# Tuning an antibody Fv against the PpiC domain of SurA

The starting design is an antibody Fv that sits with its CDR-H3 loop against the PpiC domain of the chaperone SurA from Pseudoalteromonas atlantica. All structures and binding outcomes here come from computation, not measurement.

Target: VAELKSRHILIKPSVILSDEKAEKMLTEFRKELLAGEADFAELAKEHSADPGSALRGGDLGWADPNVYVPAFRDTLQSLEVGEISQPVRSTHGWHLMQLMD

Starting design: VH: QVQLQQSGPRLVRPSQTLSLTCAISGDSVNNPEYEWSWIRQSPSRGLEWLGRTYYFRQWVNDYAVSVKSRITVNPDTSRNQFTLQLNSVTPEDTALYYCARSPIGALANPNPPFEYWGQGTLVTVSS VL: QSALTQPASVSGSPGQSITISCTGTSSDVGRYYFVNWYQQHPDKAPKVLLYENSKRASGVSSRFSGSKSGNTASLTISGLQAEDQADYHCSSSADETTVVFGGGTKLTVL

Co-folded model of the target and the binder:
């Protein structure tokens, strides 16, 4: 099974953070990243709700994409190496992901 | 090099609170890379995860649904330990109790394995 | 309840291969969650044997291997030795936070 190396930023909606605001936060992060005005690892450390990967700059390491929920897996498999996804909703919340290898 | 040393009473009466302590050496309870769990083992239920505590920007607790209404897991950074409190015990809570450390979870692997375990404390709940 | 299903016991002779199954549902093992395996000798705490379905913990012999297909994970021990006689437990996630264990399997080496 082919493994993919990826990283992500997770924003979880809550009673004080709507789905729309979570998606918008990631949209703004993506704009900043594409403009070279932000660092993915630093945004993940500061904002991501995924504990283990946040500590590592969003890094999920090498993994069989089938370990991920369908929305995340399908998006990750559609990315080119280096590409940063649009915000994607999954059962975990909103993701911004990047295929690293 | 990491060691987990358990302590606490071995006999508890029904309806009382079971309290156990897990002292940590070779690591810190507030180390953000790890989670600290209580797990018990009985002949009728096998191994059963009860709950955990960990530090991620603030202290977080997760508890098994079966005990959620009765359990508290507390970290103590000054003594470098974490405790289990289980209220309103019955004979069905009689078990061998373990504390354990696991790496902090992430999306791809939300519950990594328990790599270090305490020595176990057999707690009997009876009158 | 949500426990994973393992055979209560399995047995084998030295040198043989045996397989221990761990069966869950489409919402735990059959979903994307990893399975871990633990070995437990009498009067000892469990020790992690395999993690992430098939990766061996440090110091674990290559005689131990793991796999997962559908709702079932498997632990295979090849070249069975007397010291392999122990209890074996599988675990997985029931959701993003909850850990669930199998009922355990006693392996007897005849």
């Amino acid at each position: 099974v082919a493994e993919l190396k990826s990283r992500h930023i997770l924003i979880k909606p809550s009673v004080i953070l709507s789905d729309e605001k979570a998606e918008k936060m990631l949209t703004e992060f993506r704009k900043e990243l594409l403009a070279g005005e932000a660092d993915f690892a630093e945004l993940a450390k500061e904002h991501s709700a995924d504990p283990g990967s946040a500590l590592r700059g969003g890094d999920l390491g090498w993994a069989d994409p089938n370990v991920y929920v369908p929305a995340f897996r399908d998006t990750l498999q559609s990315l080119e190496v280096g590409e940063i996804s649009q915000p994607v909703r999954s059962t975990h919340g909103w993701h911004l992901m990047q295929l690293m290898d | 090099q990491v060691q987990l040393q358990q302590s606490g009473p071995r006999l508890v009466r029904p309806s009382q609170t079971l309290s156990l302590t897990c002292a940590i050496s070779g690591d810190s309870v507030n180390n953000p890379e790890y989670e600290w769990s209580w797990i018990r083992q009985s002949p009728s239920r096998g191994l059963e995860w009860l709950g955990r505590t960990y530090y991620f920007r603030q202290w977080v607790n997760d508890y098994a649904v079966s005990v959620k209404s009765r359990i508290t897991v507390n970290p103590d950074t000054s003594r470098n330990q974490f405790t289990l409190q289980l209220n309103s015990v019955t004979p069905e809570d009689t078990a061998l109790y373990y504390c354990a450390r696991s790496p902090i979870g992430a999306l791809a692997n939300p519950n990594p394995p328990f790599e270090y375990w305490g020595q176990g404390t057999l707690v009997t709940v009876s009158s | 309840q949500s426990a994973l299903t393992q055979p209560a016991s399995v047995s084998g002779s030295p040198g043989q291969s045996i397989t221990i199954s761990c069966t869950g549902t489409s919402s735990d093992v059959g979903r994307y969650y990893f399975v871990n395996w633990y070995q437990q000798h009498p009067d000892k705490a469990p020790k992690v044997l395999l993690y992430e379905n098939s990766k061996r913990a440090s110091g674990v012999s290559s005689r131990f291997s793991g796999s997962k297909s559908g709702n079932t994970a498997s632990l295979t021990i090849s070249g069975l030795q007397a010291e392999d006689q122990a209890d074996y437990h599988c675990s997985s996630s029931a959701d993003e936070t909850t850990v669930v264990f199998g009922g355990g399997t006693k392996l007897t080496v005849l």

Numbering is sequential along each chain, and antibody residues are marked VH or VL.

VH L107 occupies a pocket lined by target H8, L60, Y68, F72, H92 and H95. The backbones of VH L107 and VH G105 hydrogen-bond to target D50 and G52, respectively. Alongside, CDR-H2 lies against the target from K45 to A54, while the light chain reaches target K12, V67, V69 and H92.

Each variant is built from, and compared with, the best design so far, called the parent sequence.

## 1. VL Y32S

If you make VL Y32S, predicted binding stays about the same. The tyrosine rests against target V67 and V69, whereas serine reaches only V67. The ring's extra reach appears to add little here, and the parent sequence keeps tyrosine.

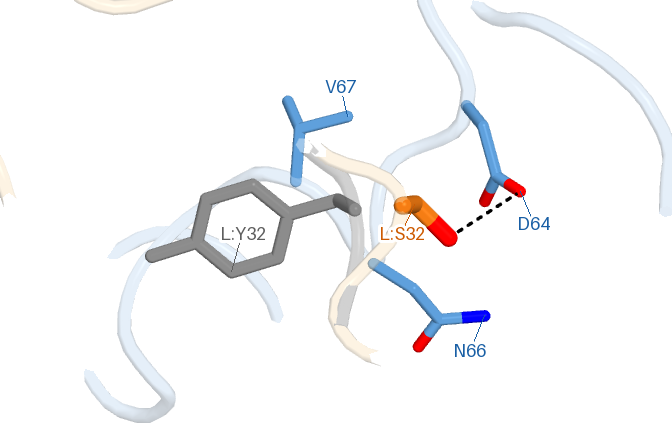
VL Y32S near target N66 and V67, with the old binder laid onto the new pose, the old side chain gray, the new one orange and target residues blue. Throughout, dashed lines are the polar contacts of just the one model drawn; the text counts only contacts that most of the models share.

## 2. VH F56Q and VH A108V

Together, VH F56Q and VH A108V greatly reduce predicted binding. In the parent sequence, VH F56 covers target A49, P51 and A54, and VH A108 touches target Y68. The variant cannot be placed reliably, so its contacts are unknown. Glutamine may suit the nonpolar patch poorly, and valine may crowd the loop, but their effects cannot be separated. Neither is kept.

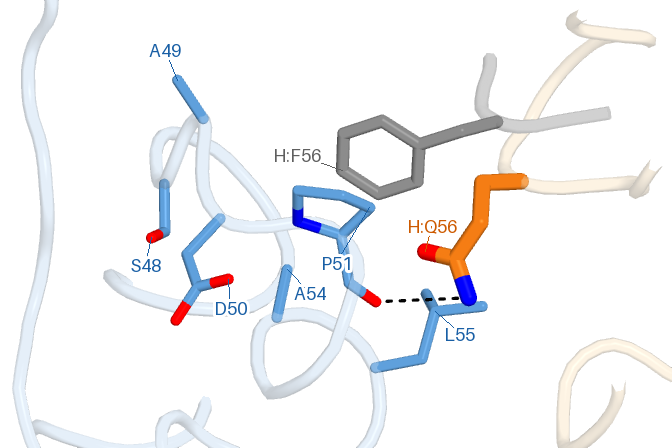
VH F56Q beside target A49, P51 and A54.

## 3. VH R57Y and VL E96D

The mutations are VH R57Y and VL E96D, and the computed outcome is a steep decline. VH R57 donates hydrogen bonds to the backbone of target K45, E46 and S48, around a helix end. VL E96 forms a salt bridge with target K12 and a hydrogen bond with target H92.

No dependable structure emerges for the variant. Tyrosine probably cannot reproduce arginine's spread of donors, and aspartate may be too short despite its matching charge. Both are dropped.

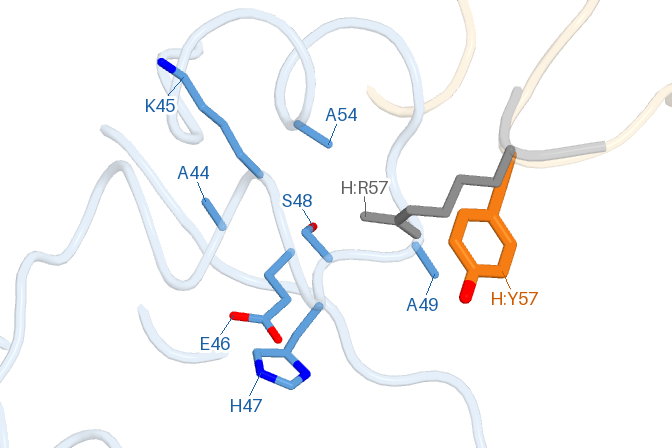
VH R57Y near target K45, E46 and S48, with the variant laid onto the earlier design's pose.

## 4. VH A106T

With VH A106T, predicted binding strengthens greatly. Alanine touches only target G52, while the larger, branched threonine also reaches target S53. Elsewhere, VH E33 gains a salt bridge with target R56. Threonine plausibly fits more snugly against these small helical residues and helps seat the loop. It joins the parent sequence.

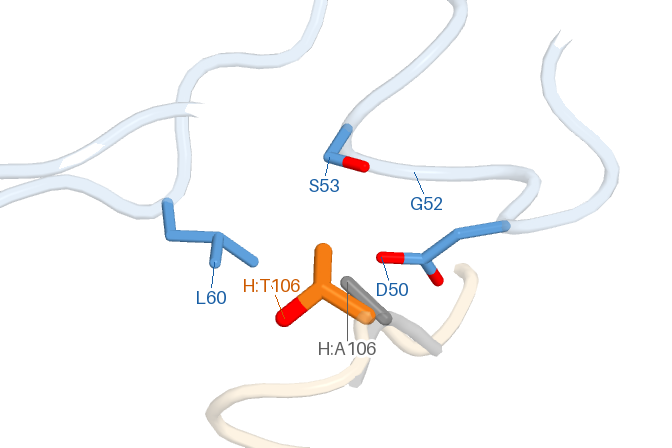
VH A106T beside target G52 and S53.

## 5. VH L107N and VL F34S

Once VH L107N and VL F34S are introduced, binding is expected to decrease. Asparagine retains contact with target H8 and the backbone bond to D50, and hydrogen-bonds to H92, but gives up L60, Y68, F72 and H95. Serine only grazes target V67, where phenylalanine makes proper contact. VH R57 also loses a bond to target A44, and VH T106 leaves target S53. The new polar bond seemingly cannot repay these losses, and the parent sequence stands.

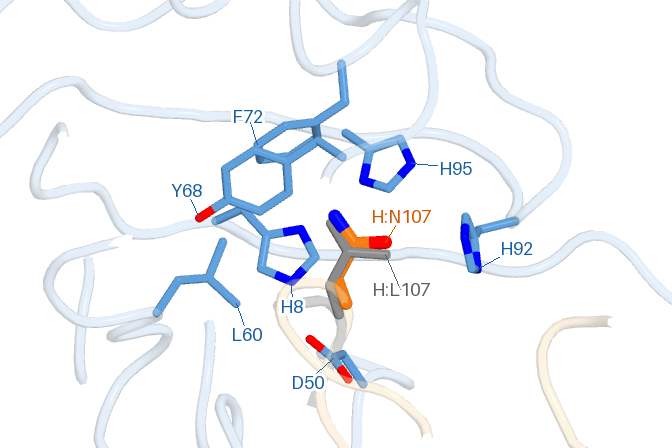
VH L107N among target H8, Y68, F72 and H92.

## 6. VH L107G

For VH L107G, the prediction is a severe impairment. Glycine removes the side chain that fills the pocket, and the variant's position on the target becomes uncertain. An empty pocket and a more flexible loop are likely causes. Leucine stays.

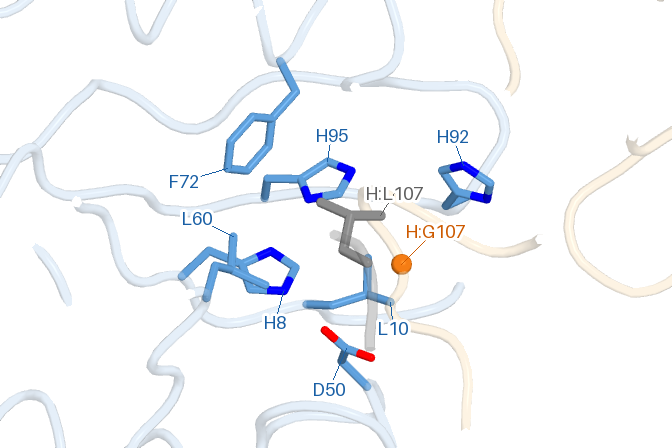
VH L107G with target H8, L60, F72 and H95.

## 7. VH A108W

If you make VH A108W, modelled binding falls sharply. Alanine touches just target Y68, whereas tryptophan also reaches L60, V69, F72 and H92. However, neighbouring VH L107 trades target H8 and L60 for L10, and the VH E33 salt bridge disappears. The large ring seems to compete with leucine for the pocket, so its added contacts come at a cost. Alanine is retained.

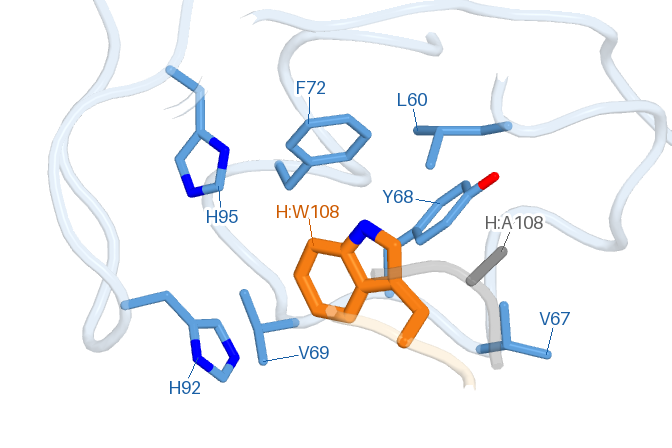
VH A108W among target L60, Y68, V69, F72 and H92.

## 8. VH P32V, VH R57Y and VL Y32L

The combined effect of VH P32V, VH R57Y and VL Y32L is reduced predicted binding. Valine preserves proline's contact with target L55, but tyrosine merely brushes the stretch that arginine hydrogen-bonds. VL Y32 now touches target P70 in the parent sequence, and leucine finds no lasting partner.

The VH E33 salt bridge also goes, as do the contacts of VH L107 with target H95 and VL F34 with target V67. Losing arginine's bonds is a plausible cause, though it is not isolated. None of the mutations is kept.

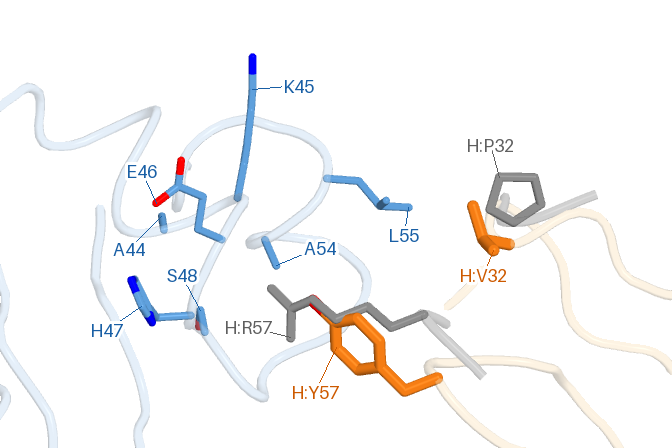
VH R57Y and VH P32V near target K45, E46, S48 and L55.

## 9. VH P32G, VH I104V and VH L107F

This variant carries VH P32G, VH I104V and VH L107F, and the computed outcome is an improvement. Glycine nearly loses contact with target L55, valine still meets target P51, and the VH E33 salt bridge is lost.

Phenylalanine keeps all of leucine's contacts and also presses against target D50. An aromatic ring may better fill a pocket lined with other rings, although the credit cannot go to one mutation. All three enter the parent sequence.

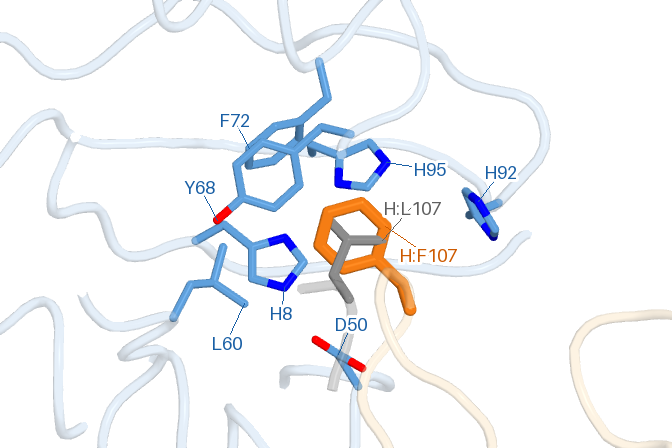
VH L107F among target H8, D50, Y68, F72 and H92.

## 10. VH F107S and VL E96P

With VH F107S and VL E96P, predicted binding weakens greatly. Serine adds a hydrogen bond to target D50 and still touches H92, but vacates most of the pocket. Proline stays against target H92 without glutamate's hydrogen bond or its salt bridge to K12. These losses presumably outweigh a new contact between VL Y32 and target V69. Both mutations are discarded.

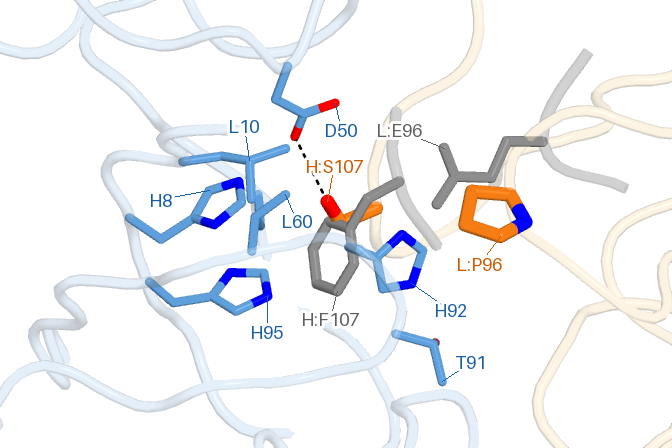
VH F107S and VL E96P near target H8, D50 and H92.

## 11. VL F34M

With VL F34M in place, binding is expected to stay roughly level. Methionine lies against target V67 as phenylalanine does, suggesting that this spot needs no aromatic ring. The parent sequence is unchanged.

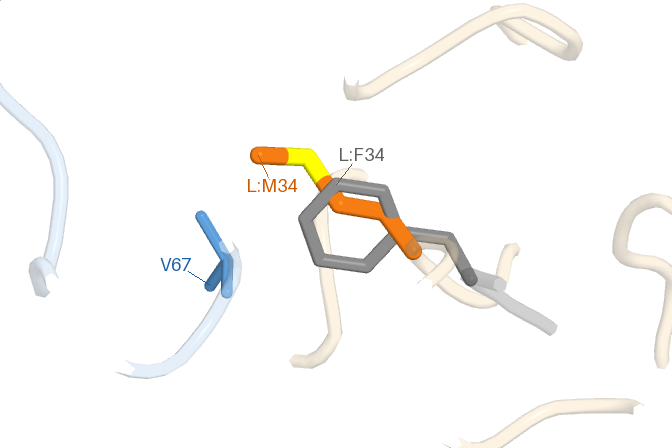
VL F34M beside target V67.

## 12. VH R57T, VH V104T and VH F107W

For VH R57T, VH V104T and VH F107W together, the prediction is a large impairment. VH T57 loses arginine's backbone bonds and has no steady partner. VH T104 keeps target P51 and adds G52. Tryptophan remains in the pocket but exchanges target L60 for V69. The missing bonds, an oversized ring or the added polarity beside target P51 could each contribute. None is carried forward.

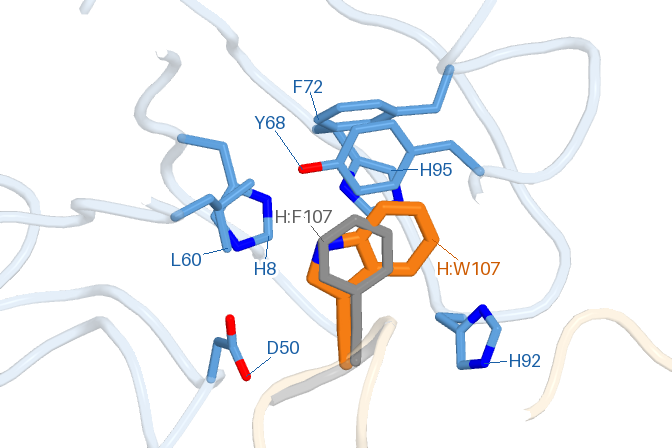
VH F107W among target H8, L60, Y68 and F72.

## 13. VH F56Y and VH F107Q

If you make VH F56Y and VH F107Q, predicted binding drops steeply. Tyrosine preserves the contacts of VH F56 and adds a hydrogen bond to the backbone of target S48. Glutamine keeps the backbone bond to target D50 but nestles against only H8 and H92.

Elsewhere, VH A108 gains target L60 and VL Y32 gains target V67, while VL E96 loses its salt bridge. Poor filling of the pocket is a likely contributor, and neither mutation is kept.

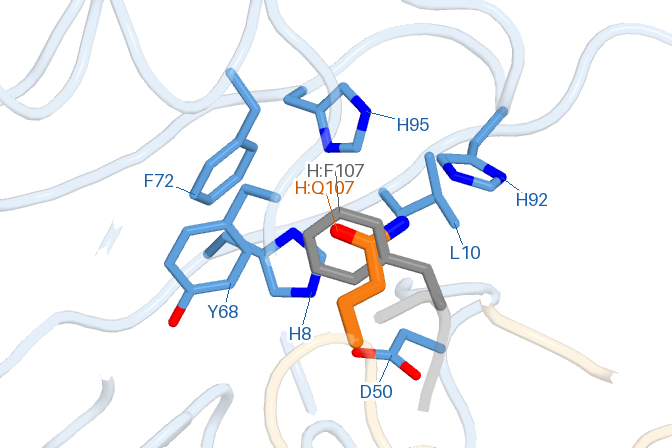
VH F107Q with target H8, D50, F72 and H92.

## 14. VH E35T and VL R31G

Pairing VH E35T with VL R31G improves predicted binding. Neither position touches the target steadily before or after, so their own contacts do not explain the result. VL Y32 gains target Y68 and V69, which may reflect an indirect adjustment of CDR-L1. Both mutations join the parent sequence.

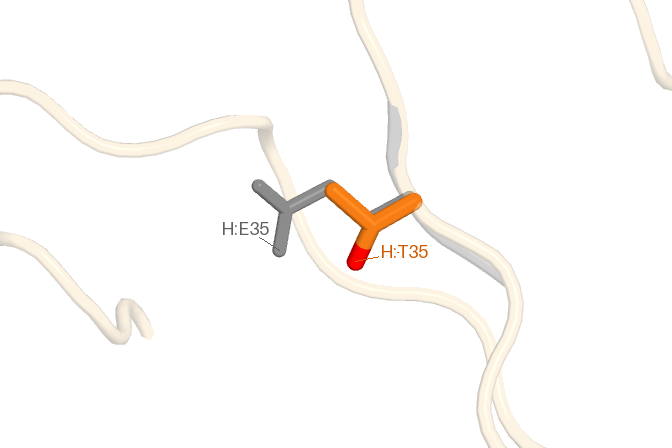
VH E35T, with no target residue close enough to be drawn.

## 15. VH A108V

VH A108V is made alone, and the computed outcome is a decline. Valine keeps alanine's contact with target Y68 and adds V67, so no lost contact explains the result. As with tryptophan, extra bulk may disturb the seating of the loop. Alanine stays.

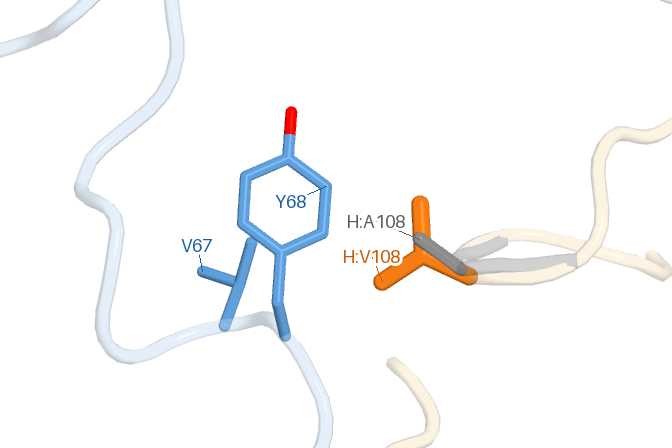
VH A108V beside target V67 and Y68.

## The resulting design

The best design is variant 14, predicted to bind far better than the start and with a confidently modelled interface. It carries P32G, E35T, I104V, A106T and L107F in VH, and R31G in VL.

Final design: VH: QVQLQQSGPRLVRPSQTLSLTCAISGDSVNNGEYTWSWIRQSPSRGLEWLGRTYYFRQWVNDYAVSVKSRITVNPDTSRNQFTLQLNSVTPEDTALYYCARSPVGTFANPNPPFEYWGQGTLVTVSS VL: QSALTQPASVSGSPGQSITISCTGTSSDVGGYYFVNWYQQHPDKAPKVLLYENSKRASGVSSRFSGSKSGNTASLTISGLQAEDQADYHCSSSADETTVVFGGGTKLTVL

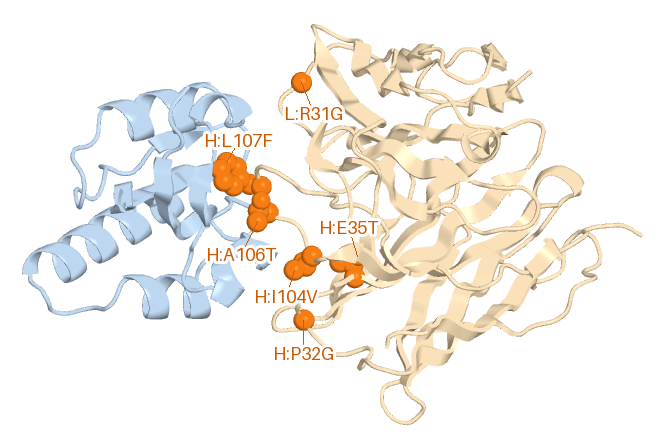
The final complex, with the target pale blue, the binder pale orange and side chains that differ from the start as orange spheres.

## What this target wants from a binder

The predictions favor a hydrophobic side chain at VH 107, filling the pocket formed by target H8, L60, Y68, F72, H92 and H95. Leucine serves, and phenylalanine appears in the best design. On either side, they favor a small alanine at VH 108 and threonine at VH 106. That threonine gives the clearest single gain, although its contact with target S53 is absent from the final model.

Around this centre, the favored designs keep VH F56 on the nonpolar patch at target P51, VH R57 bonding to the backbone of target K45, E46 and S48, and VL E96 paired with target K12. Support for these comes from combined mutations and is less direct. The light chain near target V67 is more forgiving, tolerating serine at VL 32 or methionine at VL 34.

The predictions argue against glycine at VH 107 and added bulk at VH 108. Less directly, they discourage polar residues or tryptophan at VH 107 and the replacement of VH R57 or VL E96. An extra contact appears to be worth little if it leaves the pocket poorly filled.